The target is a stretch of 2-hydroxy-3-oxopropionate reductase from Enterobacteriaceae: MKLGFIGLGIMGTPMAINLARAGHQLHVTTIGPVADELLSLGAVSVETARQVTEAADIIFIMVPDTPQVEEVSVG

The starting binder is an antibody Fv: VH: QITLKESGPTLVKPTQTLTLTCTFSGFSLDDEFDIDSWIRQPPGKALEWLALIIGDTYKSNNPSLKSRLTVTKDTSKNQVVLTMTNMDPVDTATYYCARMGDGIGLAYWGQGTLVTVSS VL: DIQMTQSPSSLSTSVGDRVTITCRASQGILKNLAWYQQKPGKAPKLLIYEASKLQSGVASRFSGSGSGTDFTFTISSLQPEDVATYFCQQSLISILTFGQGTKLEIK

The predicted pose of the binder on its target:
């Protein structure tokens, strides 16, 4: 099945990996880097939401779930 | 501030096609990440999701109603349109349009329009 | 499809009581769950998004918790204006589903 991810995050990445291991074809877009494991399983990283929606039958809509990290400025 | 308003017929005969229009005020409809949805509610019953559109190209319909539903977006008119074919008395419901907010919940709703299907 | 099952279907309790409503997803949805309040004759109002985050302008007596398949919505001290039907809804995938609703009444 062709699956799309708009966003990934800490909680979405394990789900995407499990789906890729199950043989689903994934197209993903996210602001940050895509996990190496996901890419090695054949997932395609794309730059826009349109590229995801054009390639997929079902879209996963991921909320940001990365904890806020206090930014320490090193001036 | 976003406001949404449903418009269309309030009385439809069985077998006719229903066309409902959701008009947005306060924001444009040209963001490819906007998620707009149609939901209905028969009197005294639960909410039932009908369809959504992401941007102006990706469309998803409730699988149980799939072949009856068409959703489109006209960014020049700030409108999202639902078409539902072969109406039946069981389709009598209040129809809502809604937009998903930044936190992936339907944060903006129209007031709803009651559509009655009877001969 | 991801089915959402709410419990209880209806609830009658007293002003000031703590109210708990549960929602169960047929498969894991992470925290992609929202709670809505609907008063008679009105559109639903979003109260809680991402399972536990309070929507702007919503009273602090409302809260949500849970992850995966089991979710809880709580009103810490019931007020007369909280008489409504409450719905949960998943938005993990591009096929959205609502729970069947919980009617809340005051004794």
């Amino acid at each position: 099945m062709k699956l799309g991810f708009i966003g990934l995050g800490i909680m979405g990445t394990p789900m995407a990996i499990n789906l890729a291991r199950a043989g689903h074809q994934l197209h993903v877009t996210t602001i940050g880097p895509v996990a190496d494991e996901l890419l090695s399983l054949g997932a395609v990283s794309v730059e826009t939401a349109r590229q995801v929606t054009e390639a997929a039958d079902i879209i996963f809509i991921m909320v940001p779930d990365t904890p806020q990290v206090e930014e320490v400025s090193v001036g | 501030q976003i406001t949404l308003k449903e418009s269309g017929p309030t009385l439809v005969k069985p077998t006719q096609t229903l066309t409902l229009t959701c008009t947005f005020s306060g924001f444009s409809l040209d963001d490819e990440f906007d998620i707009d949805s149609w939901i209905r509610q028969p009197p005294g019953k639960a909410l039932e999701w009908l369809a959504l559109i992401i941007g102006d190209t990706y469309k998803s319909n409730n699988p149980s109603l799939k072949s009856r539903l068409t959703v489109t977006k006209d960014t020049s008119k700030n409108q999202v349109v639902l078409t539902m074919t072969n109406m039946d008395p069981v389709d009598t419901a209040t129809y809502y349009c809604a937009r998903m907010g930044d936190g992936i919940g339907l944060a903006y709703w129209g007031q709803g329009t009651l559509v009655t299907v009877s001969s | 499809d991801i089915q959402m099952t709410q419990s209880p279907s209806s609830l009658s309790t007293s002003v000031g009581d703590r109210v708990t409503i549960t929602c169960r997803a047929s498969q894991g949805i992470l925290k992609n769950l929202a709670w809505y309040q609907q008063k008679p004759g009105k559109a639903p109002k979003l109260l809680i998004y991402e399972a536990s985050k309070l929507q702007s302008g919503v009273a602090s007596r409302f809260s949500g918790s849970g992850s995966g398949t089991d979710f809880t919505f709580t009103i810490s001290s019931l007020q007369p204006e909280d008489v409504a039907t409450y719905f949960c809804q998943q938005s993990l995938i591009s096929i959205l589903t609502f729970g069947q609703g919980t009617k809340l009444e005051i004794k």

The site centers on a hydrophobic target strand, I58 to M62, with helices contributing M11, M15, R50 and T53. Numbering is sequential along each chain. Binder residues are marked heavy or light, and unmarked ones belong to the target. All structures and binding effects here are computed, not measured.

The first mutant combines F to L at heavy position 33 with N to H at light position 32, and likely binds more poorly than the start. Heavy F33 rests against I6 and A49, while light N32 hydrogen bonds to the I61 backbone. The mutant cannot be placed reliably, and neither mutation can be blamed alone. The start remains the current lead.

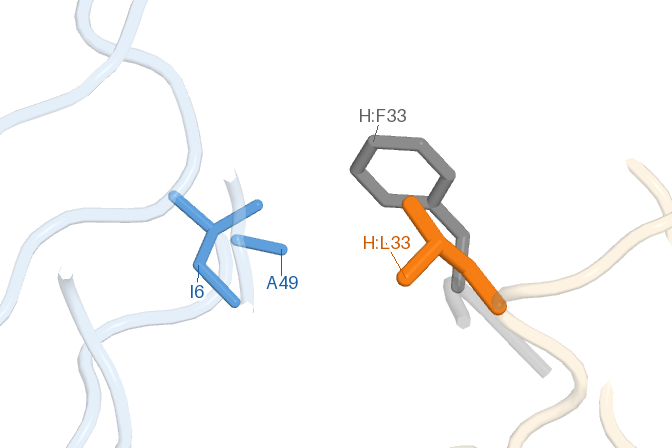
F to L at heavy 33, overlaid on the earlier pose, with the old side chain gray, the new one orange and target I6 and A49 blue. Dashes in these pictures mark polar contacts in a single prediction; the discussion ignores those that don't recur across predictions.

Changing L to F at light position 92 is predicted to impair binding. This CDR-L3 leucine nestles among M15, F60 and M62 while its backbone pairs with that of I61. No dependable pose emerges, but a ring may be too bulky to preserve that pairing.

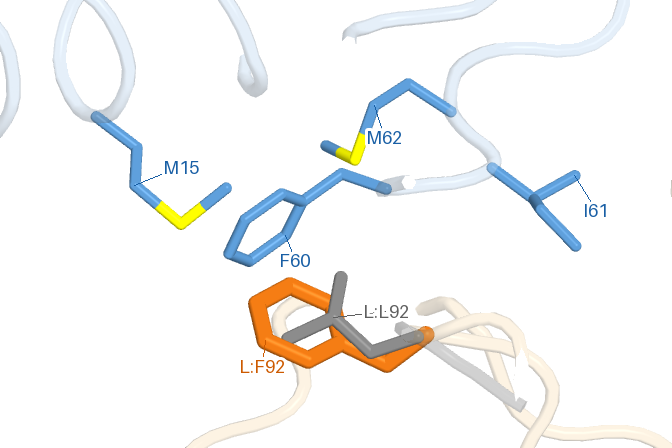
L to F at light 92, with target M15, F60, I61 and M62.

S to T at light position 91 makes the modelled interaction neither stronger nor weaker. Both residues only graze I61, so the extra methyl seems to have little to do. Serine stays.

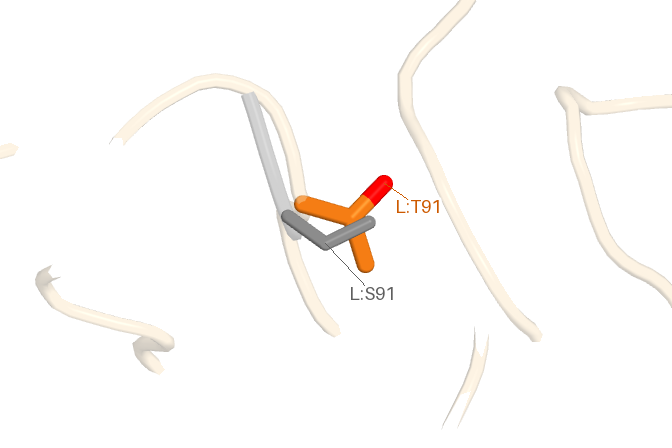
S to T at light 91, with no target residue near enough to draw.

N to Y at light position 32 weakens the predicted association. The mutant's placement is uncertain, but a large ring probably cannot reproduce the small CDR-L1 amide's hydrogen bond to the I61 backbone.

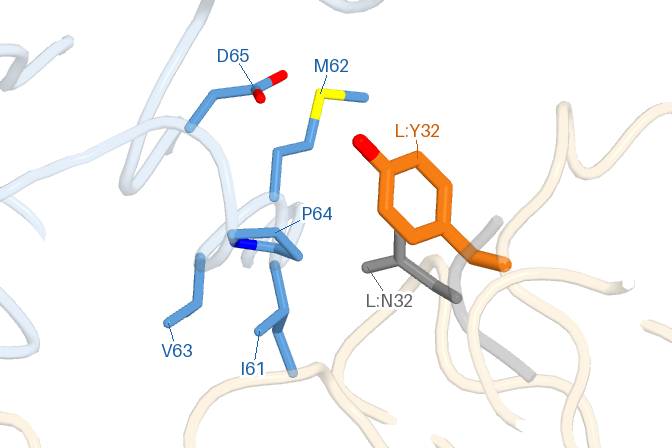
N to Y at light 32, beside target I61 through D65.

S to I at light position 94 likely gives a poorer binder than the current lead. The serine lies against I59 and hydrogen bonds to its backbone, much as a neighboring strand would. Isoleucine has no hydroxyl and may crowd this pairing, though there is no trustworthy pose to check.

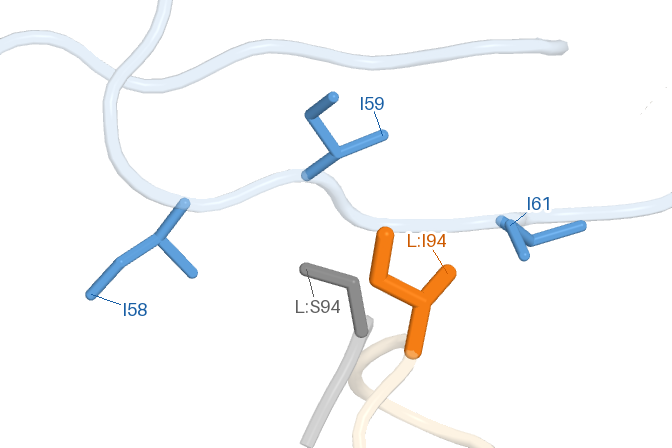
S to I at light 94, with target I58, I59 and I61.

The next mutant carries L to G at light position 30 and N to R at light position 32, and computed binding suffers. It gives up both the leucine that touches M11 and M15 and the amide that bonds to I61. With the geometry unresolved, either loss could be responsible.

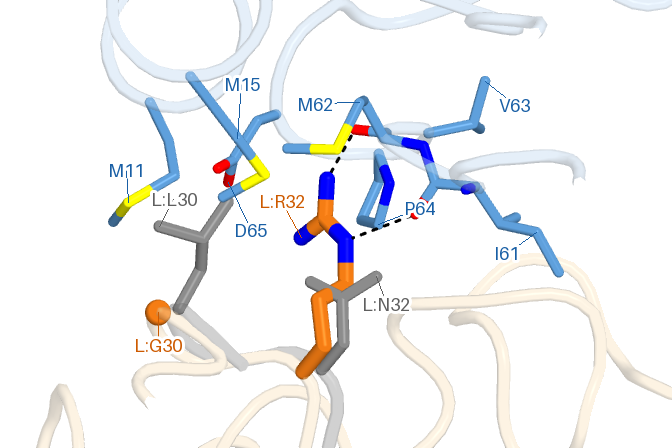
L to G at light 30 and N to R at light 32, near target M11, M15 and I61.

Together, D to E at heavy position 34 and Y to F at heavy position 58 make the predicted interaction stronger. Heavy 34 has no lasting target contact in either form. At heavy 58, in CDR-H2, the ring stays on T53 and I59 and now leans on D57 instead of hydrogen bonding to its backbone. Both mutations enter the current lead.

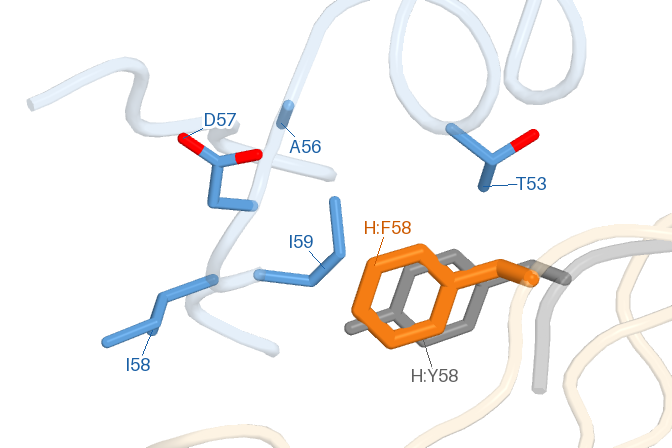
Y to F at heavy 58, with target T53, D57 and I59.

I to F at light position 93 greatly weakens the modelled association. The isoleucine fits against I58 and F60, where a rigid ring may lack room, although the mutant has no reliable pose to confirm this.

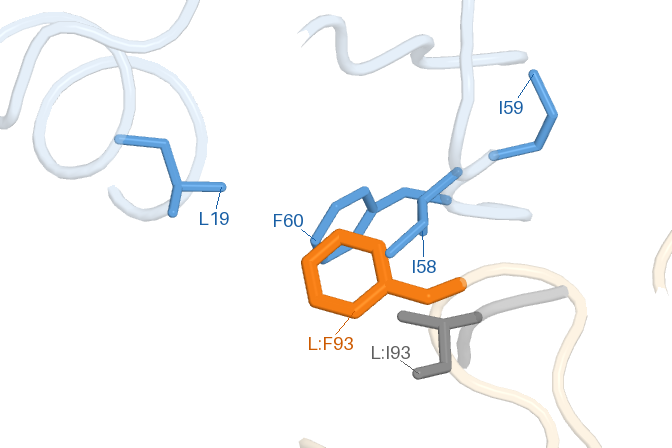
I to F at light 93, overlaid on the earlier pose near target L19, I58 and F60.

G to L at heavy position 55 likely yields a better binder. Glycine makes no consistent contact, whereas leucine lies against R50, whose long aliphatic stem can suit a hydrophobic partner. Its neighbors gain too: heavy I54 meets T53, heavy T57 hydrogen bonds to T53, and heavy F58 reaches I58, which light I93 lets go. CDR-H2 appears to settle in as a whole, and this mutant becomes the current lead.

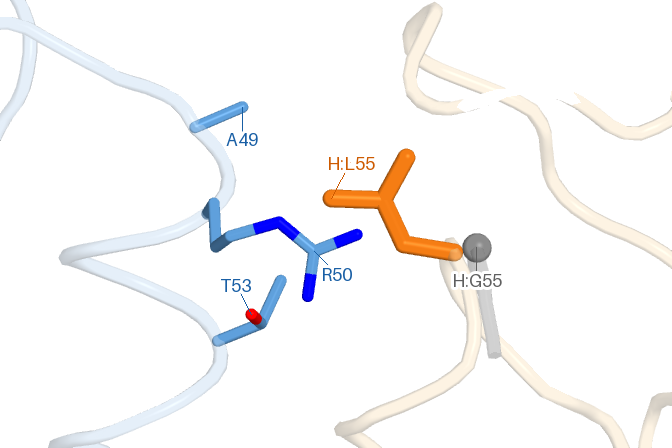
G to L at heavy 55, with target A49, R50 and T53.

Changing I to R at heavy position 104 and E to D at light position 50 has no net effect on predicted binding. The CDR-H3 arginine keeps the contacts with I61 and V63 and adds a hydrogen bond to the M62 backbone. The shorter aspartate still touches V63 but no longer sits close to the like charge of D65. These apparent gains do not explain the flat result, and neither mutation is kept.

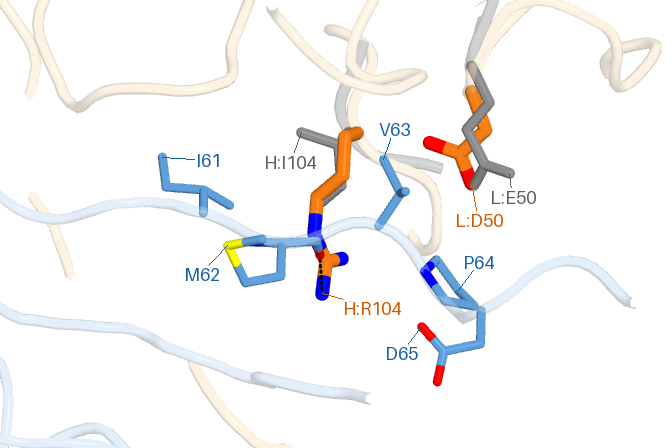
I to R at heavy 104 and E to D at light 50, beside target I61 through D65.

N to Y at light position 32, now tried on the updated lead, makes the computed interaction weaker. Tyrosine rests on M62, and the hydrogen bond to the I61 backbone disappears. The new packing seems a poor trade for that bond.

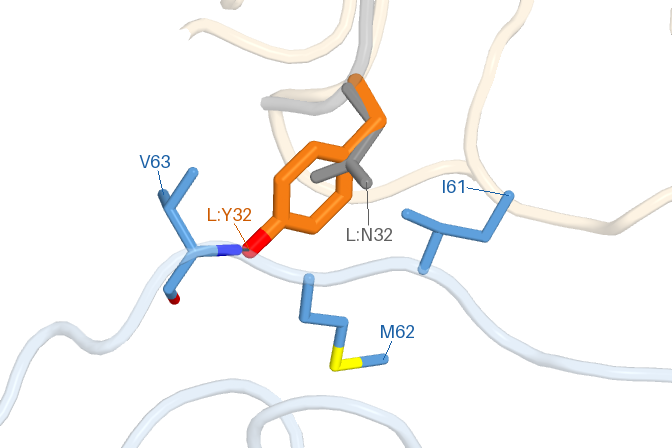
N to Y at light 32, with target I61, M62 and V63.

F to Y at heavy position 58 weakens the predicted association. The hydrogen bond to the D57 backbone returns, but contact with I58 goes. Because heavy E34 stays in place, this reversal isolates a benefit of phenylalanine. Perhaps satisfying the hydroxyl holds the ring away from its best hydrophobic fit.

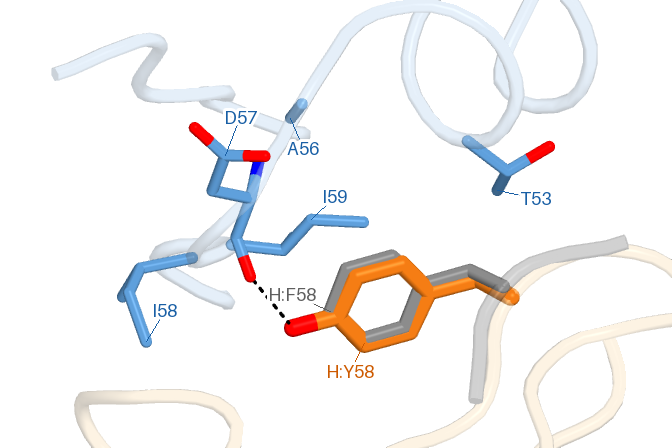
F to Y at heavy 58, with target T53 and A56 through I59.

A mutant with T to H at heavy position 57 and K to Y at light position 53 likely binds on par with the current lead. Histidine keeps the hydrogen bond to T53, adds one to R50, and lies against both and E54. Tyrosine reaches V74 where lysine had no stable partner, and light I93 regains I58. The extra contacts bring no clear advantage, so the lead is unchanged.

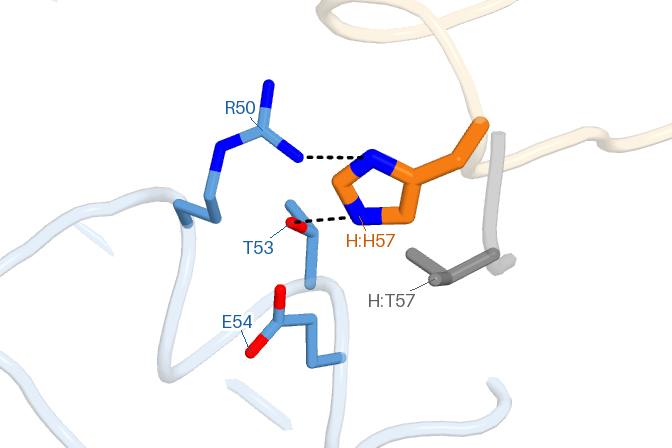
T to H at heavy 57, with target R50, T53 and E54.

The binder next takes D to W at heavy position 56 and T to E at heavy position 57, and modelled binding is severely impaired. The aspartate forms a salt bridge with R50, and the threonine bonds to T53. No credible pose is found, but disrupting this polar grip on the helix is a plausible cause.

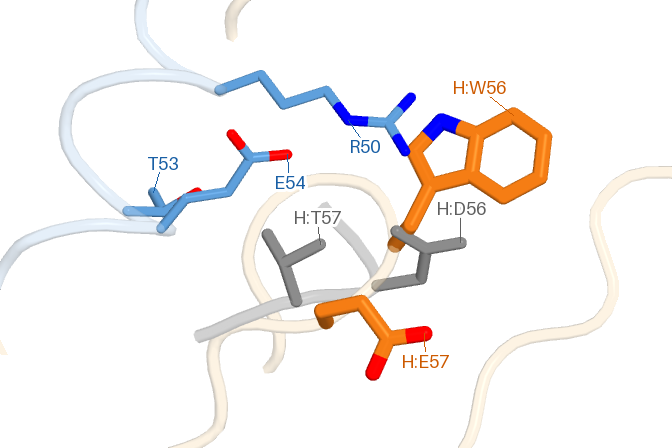
D to W at heavy 56 and T to E at heavy 57, with target R50, T53 and E54.

I to L at light position 93 plus S to F at light position 94 makes the predicted interaction far weaker. The original pair touches F60 and bonds to the I59 backbone. The new arrangement is unclear, though the result fits the idea that light 94 has little room for bulk.

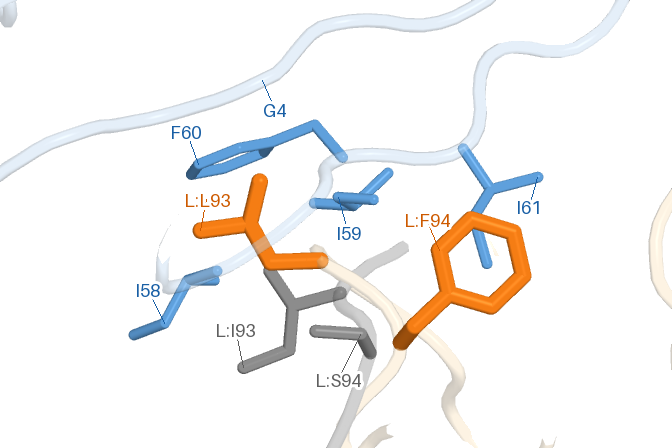
I to L at light 93 and S to F at light 94, overlaid on the earlier pose near target I58 through I61.

M to H at heavy position 100 with L to F at light position 92 sharply weakens the computed association. The methionine only brushes I61, while the leucine sits at the heart of the site. Phenylalanine at light 92 was already unfavorable alone, but without a settled pose the histidine's share is unknown.

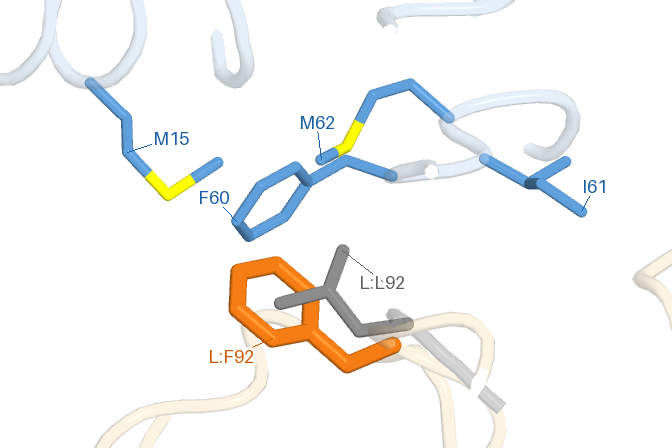
L to F at light 92, among target M15, F60, I61 and M62.

F to L at heavy position 33, this time alone, likely makes a better binder, and it joins the current lead. The smaller CDR-H1 side chain keeps I6 and loses A49, so the contacts do not explain the gain. Its earlier setback may reflect the accompanying light H32, although the surrounding design has also changed.

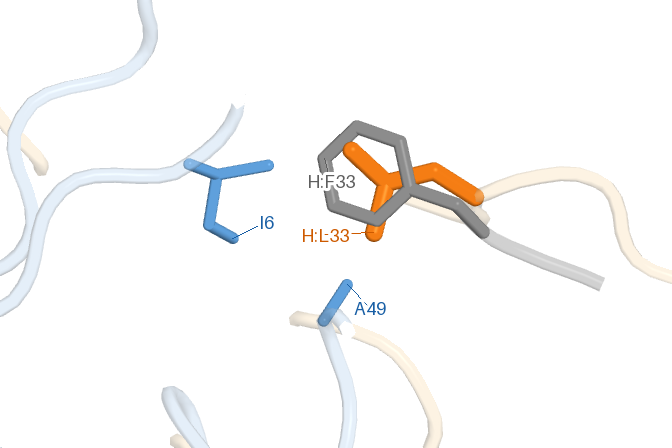
F to L at heavy 33, with target I6 and A49.

Changing L to G at light position 30 by itself is predicted to impair binding. Contact with M15 vanishes, and light N32 also loses its hydrogen bond to I61. Leucine may both cover the methionine and steady a loop that glycine leaves too flexible, so it stays.

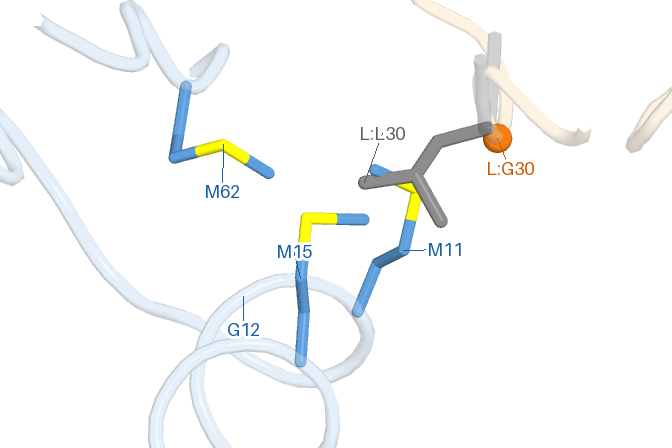
L to G at light 30, with target M11, G12, M15 and M62.

The best design overall carries heavy L33, E34, L55 and F58 with an unchanged light chain. It is predicted to bind far better than the start, with moderate confidence in the modelled interface.

Its sequence is: VH: QITLKESGPTLVKPTQTLTLTCTFSGFSLDDELEIDSWIRQPPGKALEWLALIILDTFKSNNPSLKSRLTVTKDTSKNQVVLTMTNMDPVDTATYYCARMGDGIGLAYWGQGTLVTVSS VL: DIQMTQSPSSLSTSVGDRVTITCRASQGILKNLAWYQQKPGKAPKLLIYEASKLQSGVASRFSGSGSGTDFTFTISSLQPEDVATYFCQQSLISILTFGQGTKLEIK

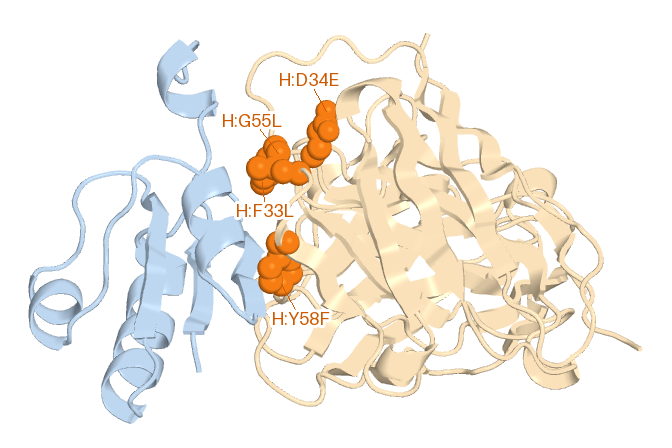
The final complex, with the target pale blue, the binder pale orange and side chains that differ from the start as orange spheres.

For this target, the predictions favor a binder that pairs with the strand's backbone and covers the hydrophobic side chains around it. Light N32 and S94 supply compact polar groups at I61 and I59. Light L30, L92 and I93 supply aliphatic packing on M15 and F60, while heavy I35 and I104 cover I61 and leucine suffices at heavy 33 beside I6. Toward the helix, the favored set is a leucine at heavy 55 and an acid at heavy 56 for R50, a hydrogen bonding residue at heavy 57 for T53, and a ring without a hydroxyl at heavy 58.

The predictions argue against aromatic bulk at light 32, 92 and 93, larger hydrophobic residues at light 94, glycine at light 30, and replacing the polar pair at heavy 56 and 57 with tryptophan and glutamate. They also suggest that an added contact or hydrogen bond is not in itself an improvement.